# Fitting a helical minibinder to a C_GCAxxG_C_C family protein

A binder at this site has to cover a patch of small and nonpolar side chains, plus a tyrosine, while accommodating the arginines, glutamate and glutamine around it. The chemical problem is to bury the first group without stranding the second. The target is a C_GCAxxG_C_C family protein from Feifania hominis, possibly a single domain of it, and the binder has 94 residues.

Target sequence: MSAREQRALALFGEGYSCAQAVMGAFADDLPLERSALLRMTSSMGAGMGRLREVCGAVTSMLLIDGLRHGPDSPDPDRKAAQYARVQALCKRFEAQFGSIICRELLGRAGAEPPTPEKRDSHYYSSRPCARLVAGAVRILEENWEESK

Starting binder: DLMREFRRALRAEGASEDEQEQFMAALIMLGMAEDEEEFLEAAQRLHNAIRLIRGRRESIRELTEEEKEELLRARRRISDPDELARAVIEILDQ

Predicted structure:
């Protein structure tokens, strides 16, 4: 388990969302302030605020990739290249975990009220979310070599 | 809650940020373990973290077969995650 994976799990255990845990593990290597990165990802936890849509670990993985590789102009060739990167990252995540959708990963029926669940030991032991967080970090690190 | 309790205790003991991260990550891994192999891997990491925090790096070693058996007995006996985590730490902090 890498230093970034350990950092992400520790952040998740501190109460940060899955999205914030993944982002926080890379914050020192990104061109934005840590607080801005954490605030941006605060909306993505629990599958977009407990709608149980896209997993927050996936969302942060994609945001980090976009910050490093994504176009800041409307160039169609660069857009297509970034979308290919998105699809490749999501396919790797799906291959390991079976889905990119929070409700599917948790076995939940759908959207839930906005009140967050308590962060007790049962929360951490009964869910795949810590594995999803570590997995997203590992997938990014495996593709990080070109930034050295 | 248990996670907040442990982090507060680690800070009071003067653990570095890196030592706190290692301990907390190992504790999360322990709680999410799906089989005996994963559980013992998490326990090994927790053993290492405890020794580092206590300034006893030279005491880091592989878990003995006796320790593994005791840890697995605790896992089978204790269903409450908080109680299990405390029992594991007690076994390892010798």
């Amino acid at each position: 388990m890498s230093a970034r994976e350990q950092r992400a799990l520790a952040l998740f255990g501190e109460g940060y969302s899955c999205a914030q845990a993944v982002m926080g593990a890379f914050a020192d290597d990104l061109p934005l302030e840590r607080s801005a990165l954490l605030r941006m990802t605060s909306s993505m936890g629990a599958g977009m605020g407990r709608l149980r849509e896209v997993c927050g670990a996936v969302t942060s993985m994609l945001l980090i990739d976009g910050l490093r590789h994504g176009p800041d102009s409307p160039d169609p060739d660069r857009k297509a290249a970034q979308y290919a990167r998105v699809q490749a990252l999501c396919k790797r995540f799906e291959a390991q975990f079976g889905s990119i959708i929070c409700r599917e990963l948790l076995g939940r029926a759908g959207a839930e009220p906005p009140t967050p669940e308590k962060r007790d030991s049962h929360y951490y032991s009964s869910r795949p979310c810590a594995r999803l967080v570590a997995g997203a970090v590992r997938i990014l690190e495996e593709n990080w070599e070109e930034s050295k | 809650d248990l996670m907040r309790e442990f982090r507060r205790a680690l800070r009071a003991e003067g653990a570095s940020e890196d030592e706190q991260e290692q301990f907390m990550a190992a504790l999360i891994m322990l709680g999410m373990a799906e089989d005996e192999e994963e559980f013992l891997e998490a326990a090994q990491r927790l053993h290492n973290a405890i020794r580092l925090i206590r300034g006893r790096r030279e005491s880091i070693r592989e878990l003995t077969e006796e320790e593994k058996e005791e840890l697995l007995r605790a896992r089978r006996r204790i269903s409450d995650p908080d109680e299990l985590a405390r029992a594991v730490i007690e076994i390892l902090d010798q």

Every structure and outcome here is computed by modelling the complex, not measured.

At the start, the binder's second helix lies across target M1, Q6, A10, G13 and Y124. Binder E34 and E38 pair with target R131, and the fifth helix reaches target S121 and H122. Each round alters the working design, the best so far.

## Round 1: D82E

Consider D82E, which is predicted to leave binding about the same. Binder D82, in the fifth helix, hydrogen-bonds to target S121. The longer glutamate only grazes that serine, while binder P81 gains contact with target S125. The hydrogen bond looks dispensable or easily offset. The working design keeps D82.

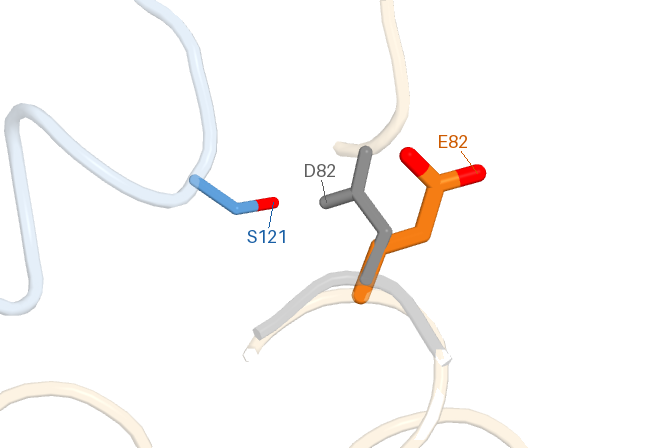
D82E beside target S121, with the old side chain gray, the new one orange and target residues blue. These views use one predicted model apiece and draw its polar contacts as dashes; the discussion ignores those that don't recur across predictions.

## Round 2: Q22R and E34Q

If you make Q22R and E34Q together, predicted binding stays put. In the second helix, either residue at binder position 22 merely brushes target Q6. In the following loop, Q34 gives up the salt bridge to target R131 but still lies against it, which suggests the charge is optional. Neither swap is kept.

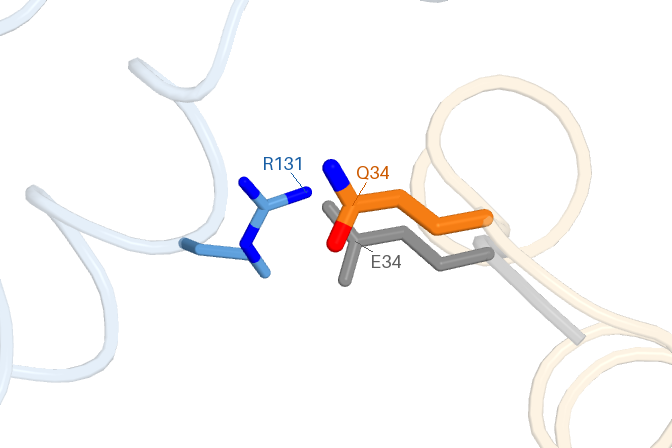
E34Q next to target R131.

## Round 3: A25S

The A25S variant is expected to bind about as well as the working design. Binder A25, midway along the second helix, rests against target Q6, and serine does likewise. There seems to be room for a hydroxyl, but no reward for it. Alanine stays.

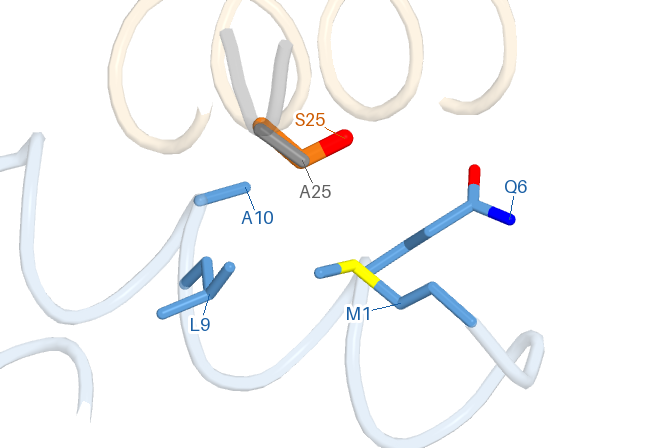
A25S among target M1, Q6, L9 and A10.

## Round 4: A25E

With A25E, the modelled complex seems far more loosely bound. No reliable pose emerges, so there are no new contacts to compare with alanine's against target Q6. Since serine fits, I suspect glutamate is too long, or its charge too costly to bury near target L9 and A10. The swap is dropped.

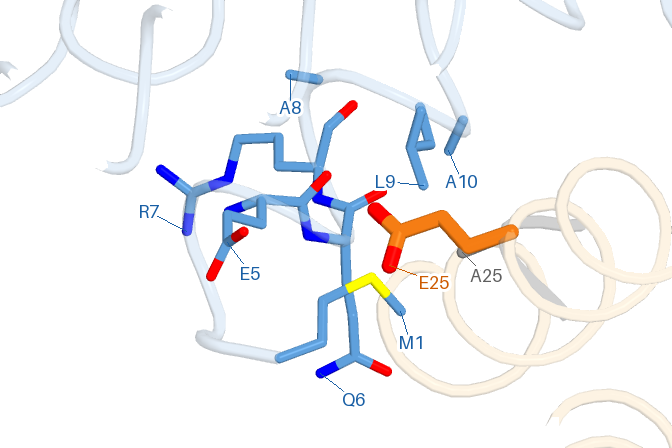
A25E, laid onto the earlier design's pose, with target M1 and the stretch from E5 to A10.

## Round 5: R11H and I28Y

Consider R11H with I28Y, a pair predicted to weaken binding sharply. Binder R11, in the first helix, has no lasting target contact, whereas I28, in the second, sits against target G13 and Y124. The variant cannot be placed with confidence. Crowding by the tyrosine ring is a plausible cause, though the swaps are not tested separately. Both are discarded.

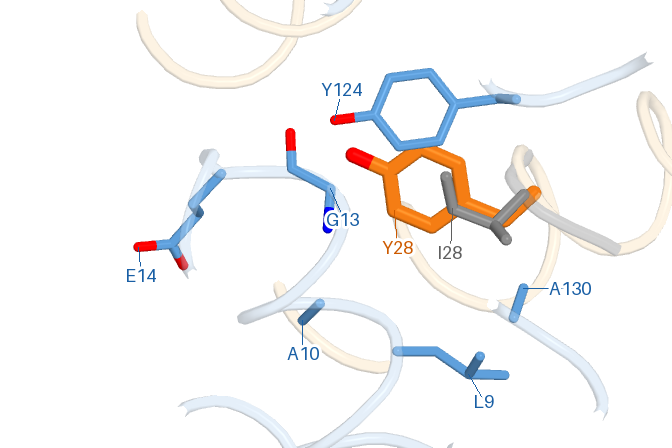
I28Y among target L9, A10, G13, E14, Y124 and A130.

## Round 6: R7Q

If you make R7Q, predicted binding goes up. Binder R7, in the first helix, forms a salt bridge with target E14, which glutamine hardly reaches. Elsewhere, binder E21 gains a hydrogen bond to target Q6, and binder I28 meets target L9. An exposed ion pair is often worth little, and giving this one up may let the second helix seat better. Q7 joins the working design.

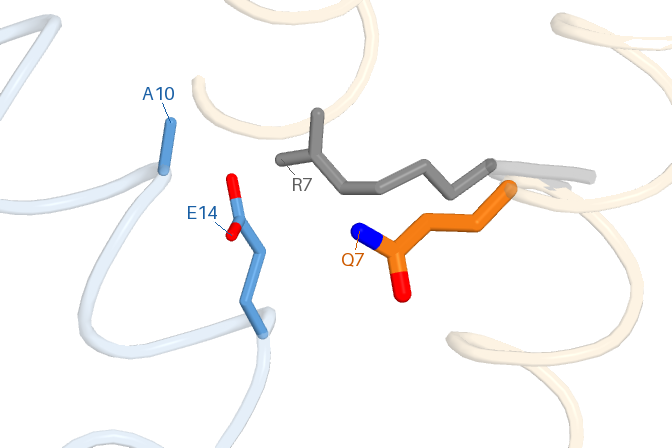
R7Q near target A10 and E14.

## Round 7: G31L

The G31L variant is predicted to bind far better. Binder G31, late in the second helix, only skims target S125. Leucine packs against target S121 and Y124, and binder P81 gains contact with target H122. The likely benefit is nonpolar surface buried against the tyrosine, perhaps helped by leucine's greater preference for a helix. L31 is carried forward.

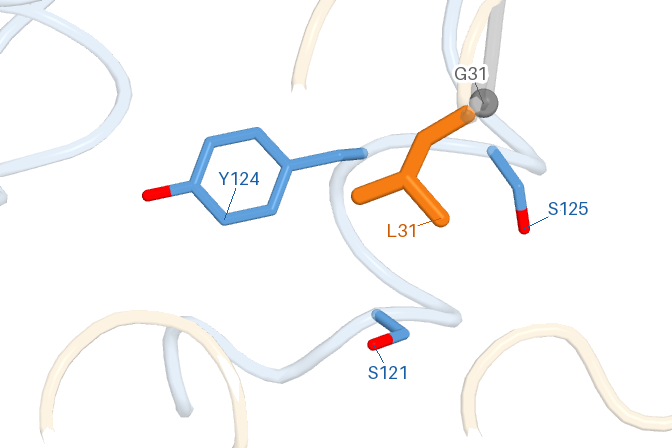
G31L with target S121, Y124 and S125.

## Round 8: I28P

With I28P, the predicted complex seems much more loosely bound. Binder I28 touches target L9, G13 and Y124, and proline retains only Y124. Binder A25 picks up target L9 and A10, and binder M29 picks up L9, but these do not compensate. Proline lacks a backbone NH and probably distorts the main binding helix. I28 remains.

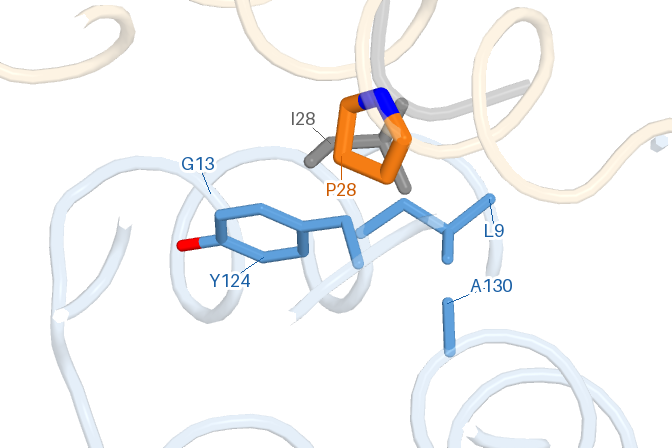
I28P among target L9, G13, Y124 and A130.

## Round 9: E34Q

Consider E34Q on its own, which leaves predicted binding essentially unchanged. Binder Q34 still lies against target R131, with a hydrogen bond replacing the salt bridge, and binder Q7 gains a hydrogen bond to target E14. As round 2 suggests, a neutral polar partner seems enough for this arginine. E34 is retained.

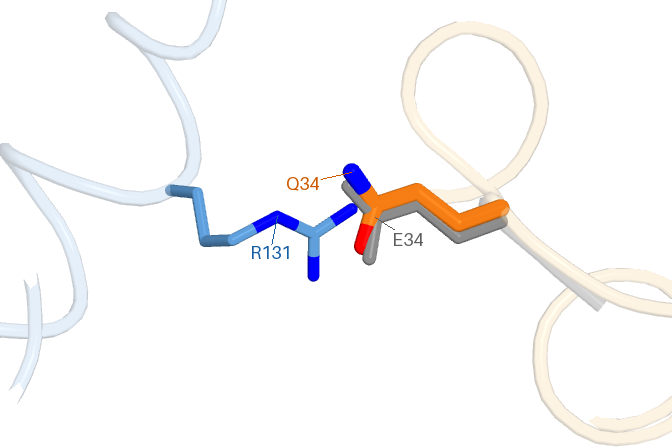
E34Q alongside target R131.

## Round 10: E34P

If you make E34P, predicted binding goes down steeply. Proline loses the packing and salt bridge that binder E34 makes with target R131, and binder E38, in the third helix, loses its bridge too. Because glutamine is tolerated, charge alone is an unlikely explanation. Proline offers no polar partner and may also reshape the loop. It is not kept.

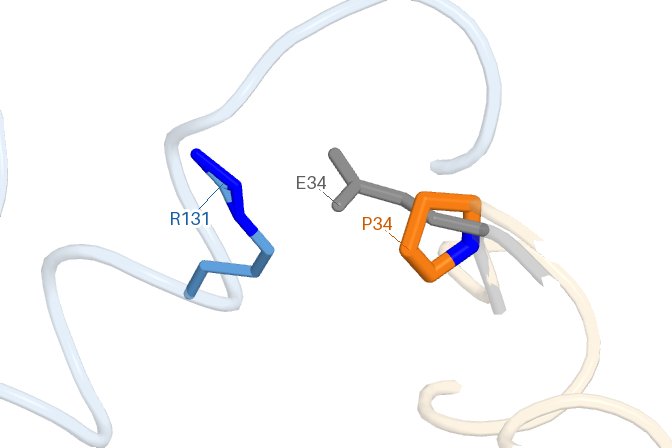
E34P and target R131.

## Round 11: I28V and M32A

The variant with I28V and M32A is expected to bind better. Binder V28 keeps target Y124 but releases L9 and G13. At the end of the same helix, A32 loses methionine's packing against target A130 and R131 but preserves the backbone hydrogen bond to R131. Binder E38 loses its salt bridge.

Meanwhile, binder A25 gains target L9 and A10, and binder M29 gains L9, as though smaller side chains let the helix settle closer. The same gains appear with I28P, so they probably pay only in an undistorted helix. This round cannot divide the credit, and both swaps enter the working design.

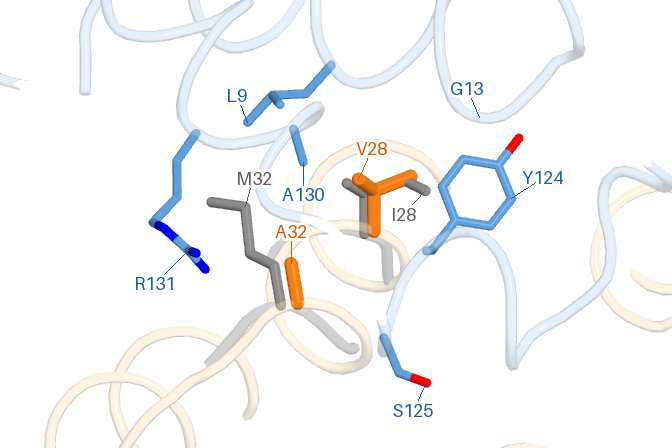
I28V and M32A with target L9, G13, Y124, S125, A130 and R131.

## Round 12: E21F

With E21F, the modelled complex seems far less tightly bound. Binder E21, early in the second helix, forms a salt bridge with target R7 and a hydrogen bond with target Q6. Phenylalanine still packs against target R7 and A10 but can make neither bond. Binder Q22 also loses target Q6, and binder A25 loses target L9. The carboxylate appears to anchor this end of the helix, and it stays.

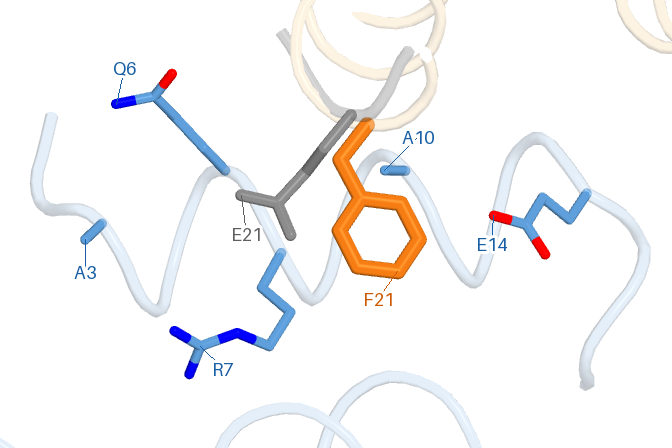
E21F among target A3, Q6, R7, A10 and E14.

## Round 13: V28I

Consider V28I, which is predicted to worsen binding. Isoleucine adds target G13 to valine's contact with Y124, but binder E21 lets go of target Q6, and binder A25 of target A10. The extra carbon may prop the helix away from the surface. This isolates a preference for valine when A32 is present, though the worth of M32A alone remains unknown. V28 stays.

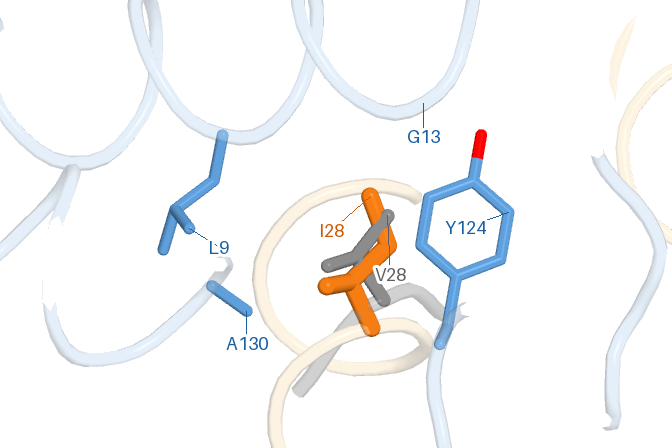
V28I with target L9, G13, Y124 and A130.

## Round 14: Q22S and A25L

If you make Q22S and A25L, predicted binding falls a long way. Binder Q22 now rests against target Q6, a contact serine loses. Binder L25 keeps target Q6 and L9 but loses A10. Binder E21 also parts from target Q6, and binder M24 from target A10, although E38 regains its bridge to target R131. Bulk at position 25 would fit the A25E result, but Q22S may contribute. Neither is kept.

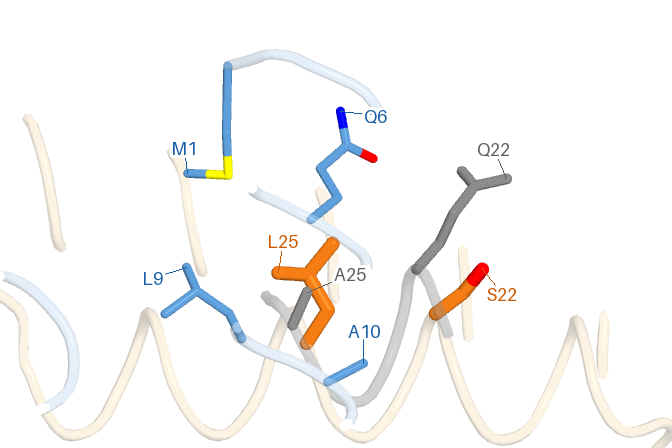
A25L and Q22S near target M1, Q6, L9 and A10.

## Round 15: L2Q and Q22T

The variant with L2Q and Q22T is predicted to bind about equally well. At binder position 2, in the first helix, either residue only grazes target S121. Threonine loosens position 22's contact with target Q6, and binder E21 loses its packing there. In return, binder M24 gains target G13, and E38 pairs with target R131. Both swapped positions look peripheral, and the working design stands.

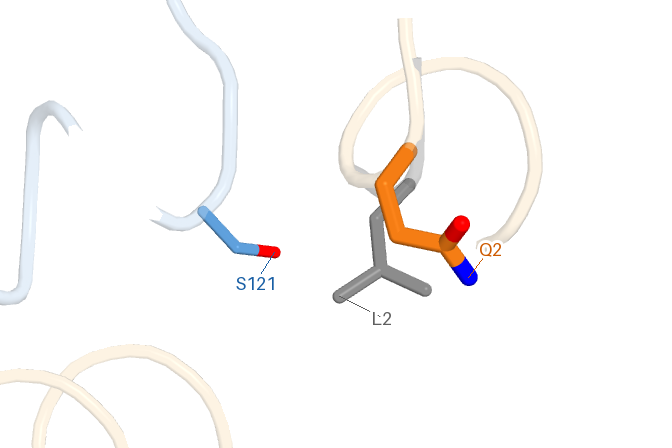
L2Q near target S121.

## The final design

The best design overall comes from round 11. It carries R7Q, G31L, I28V and M32A, has a confidently modelled interface, and is predicted to bind far better than the start.

Final binder: DLMREFQRALRAEGASEDEQEQFMAALVMLLAAEDEEEFLEAAQRLHNAIRLIRGRRESIRELTEEEKEELLRARRRISDPDELARAVIEILDQ

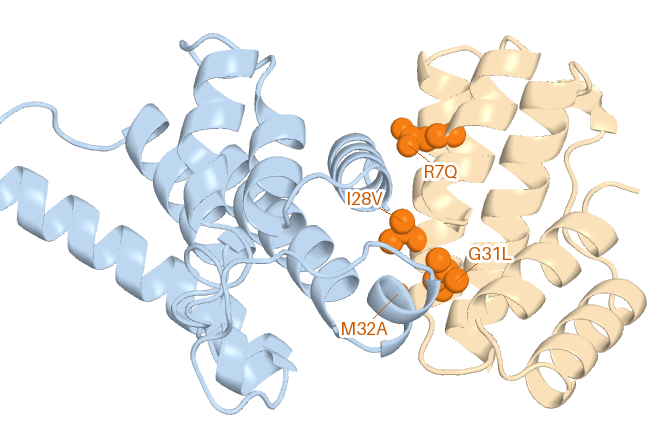
The final complex, with the target pale blue, the binder pale orange and side chains that differ from the start as orange spheres.

## What this target wants

The predictions favor an unbroken second helix lying close to the target. Binder position 21 wants a polar anchor, here glutamate, for target Q6 and R7. Position 25 suits a small residue, alanine or serine, against target Q6, L9 and A10. Target Y124 is best met by a compact valine at 28, with alanine at 32, and by leucine at 31. Binder M24, M29 and P81 add packing but are untested.

At the edges, the models prefer glutamine to arginine at binder position 7 and accept glutamate or glutamine at 34, facing target R131. Positions 2, 22 and 82 appear more forgiving. The predictions argue against proline at 28 or 34, phenylalanine at 21, glutamate at 25 and, less certainly, added bulk at 25 or 28.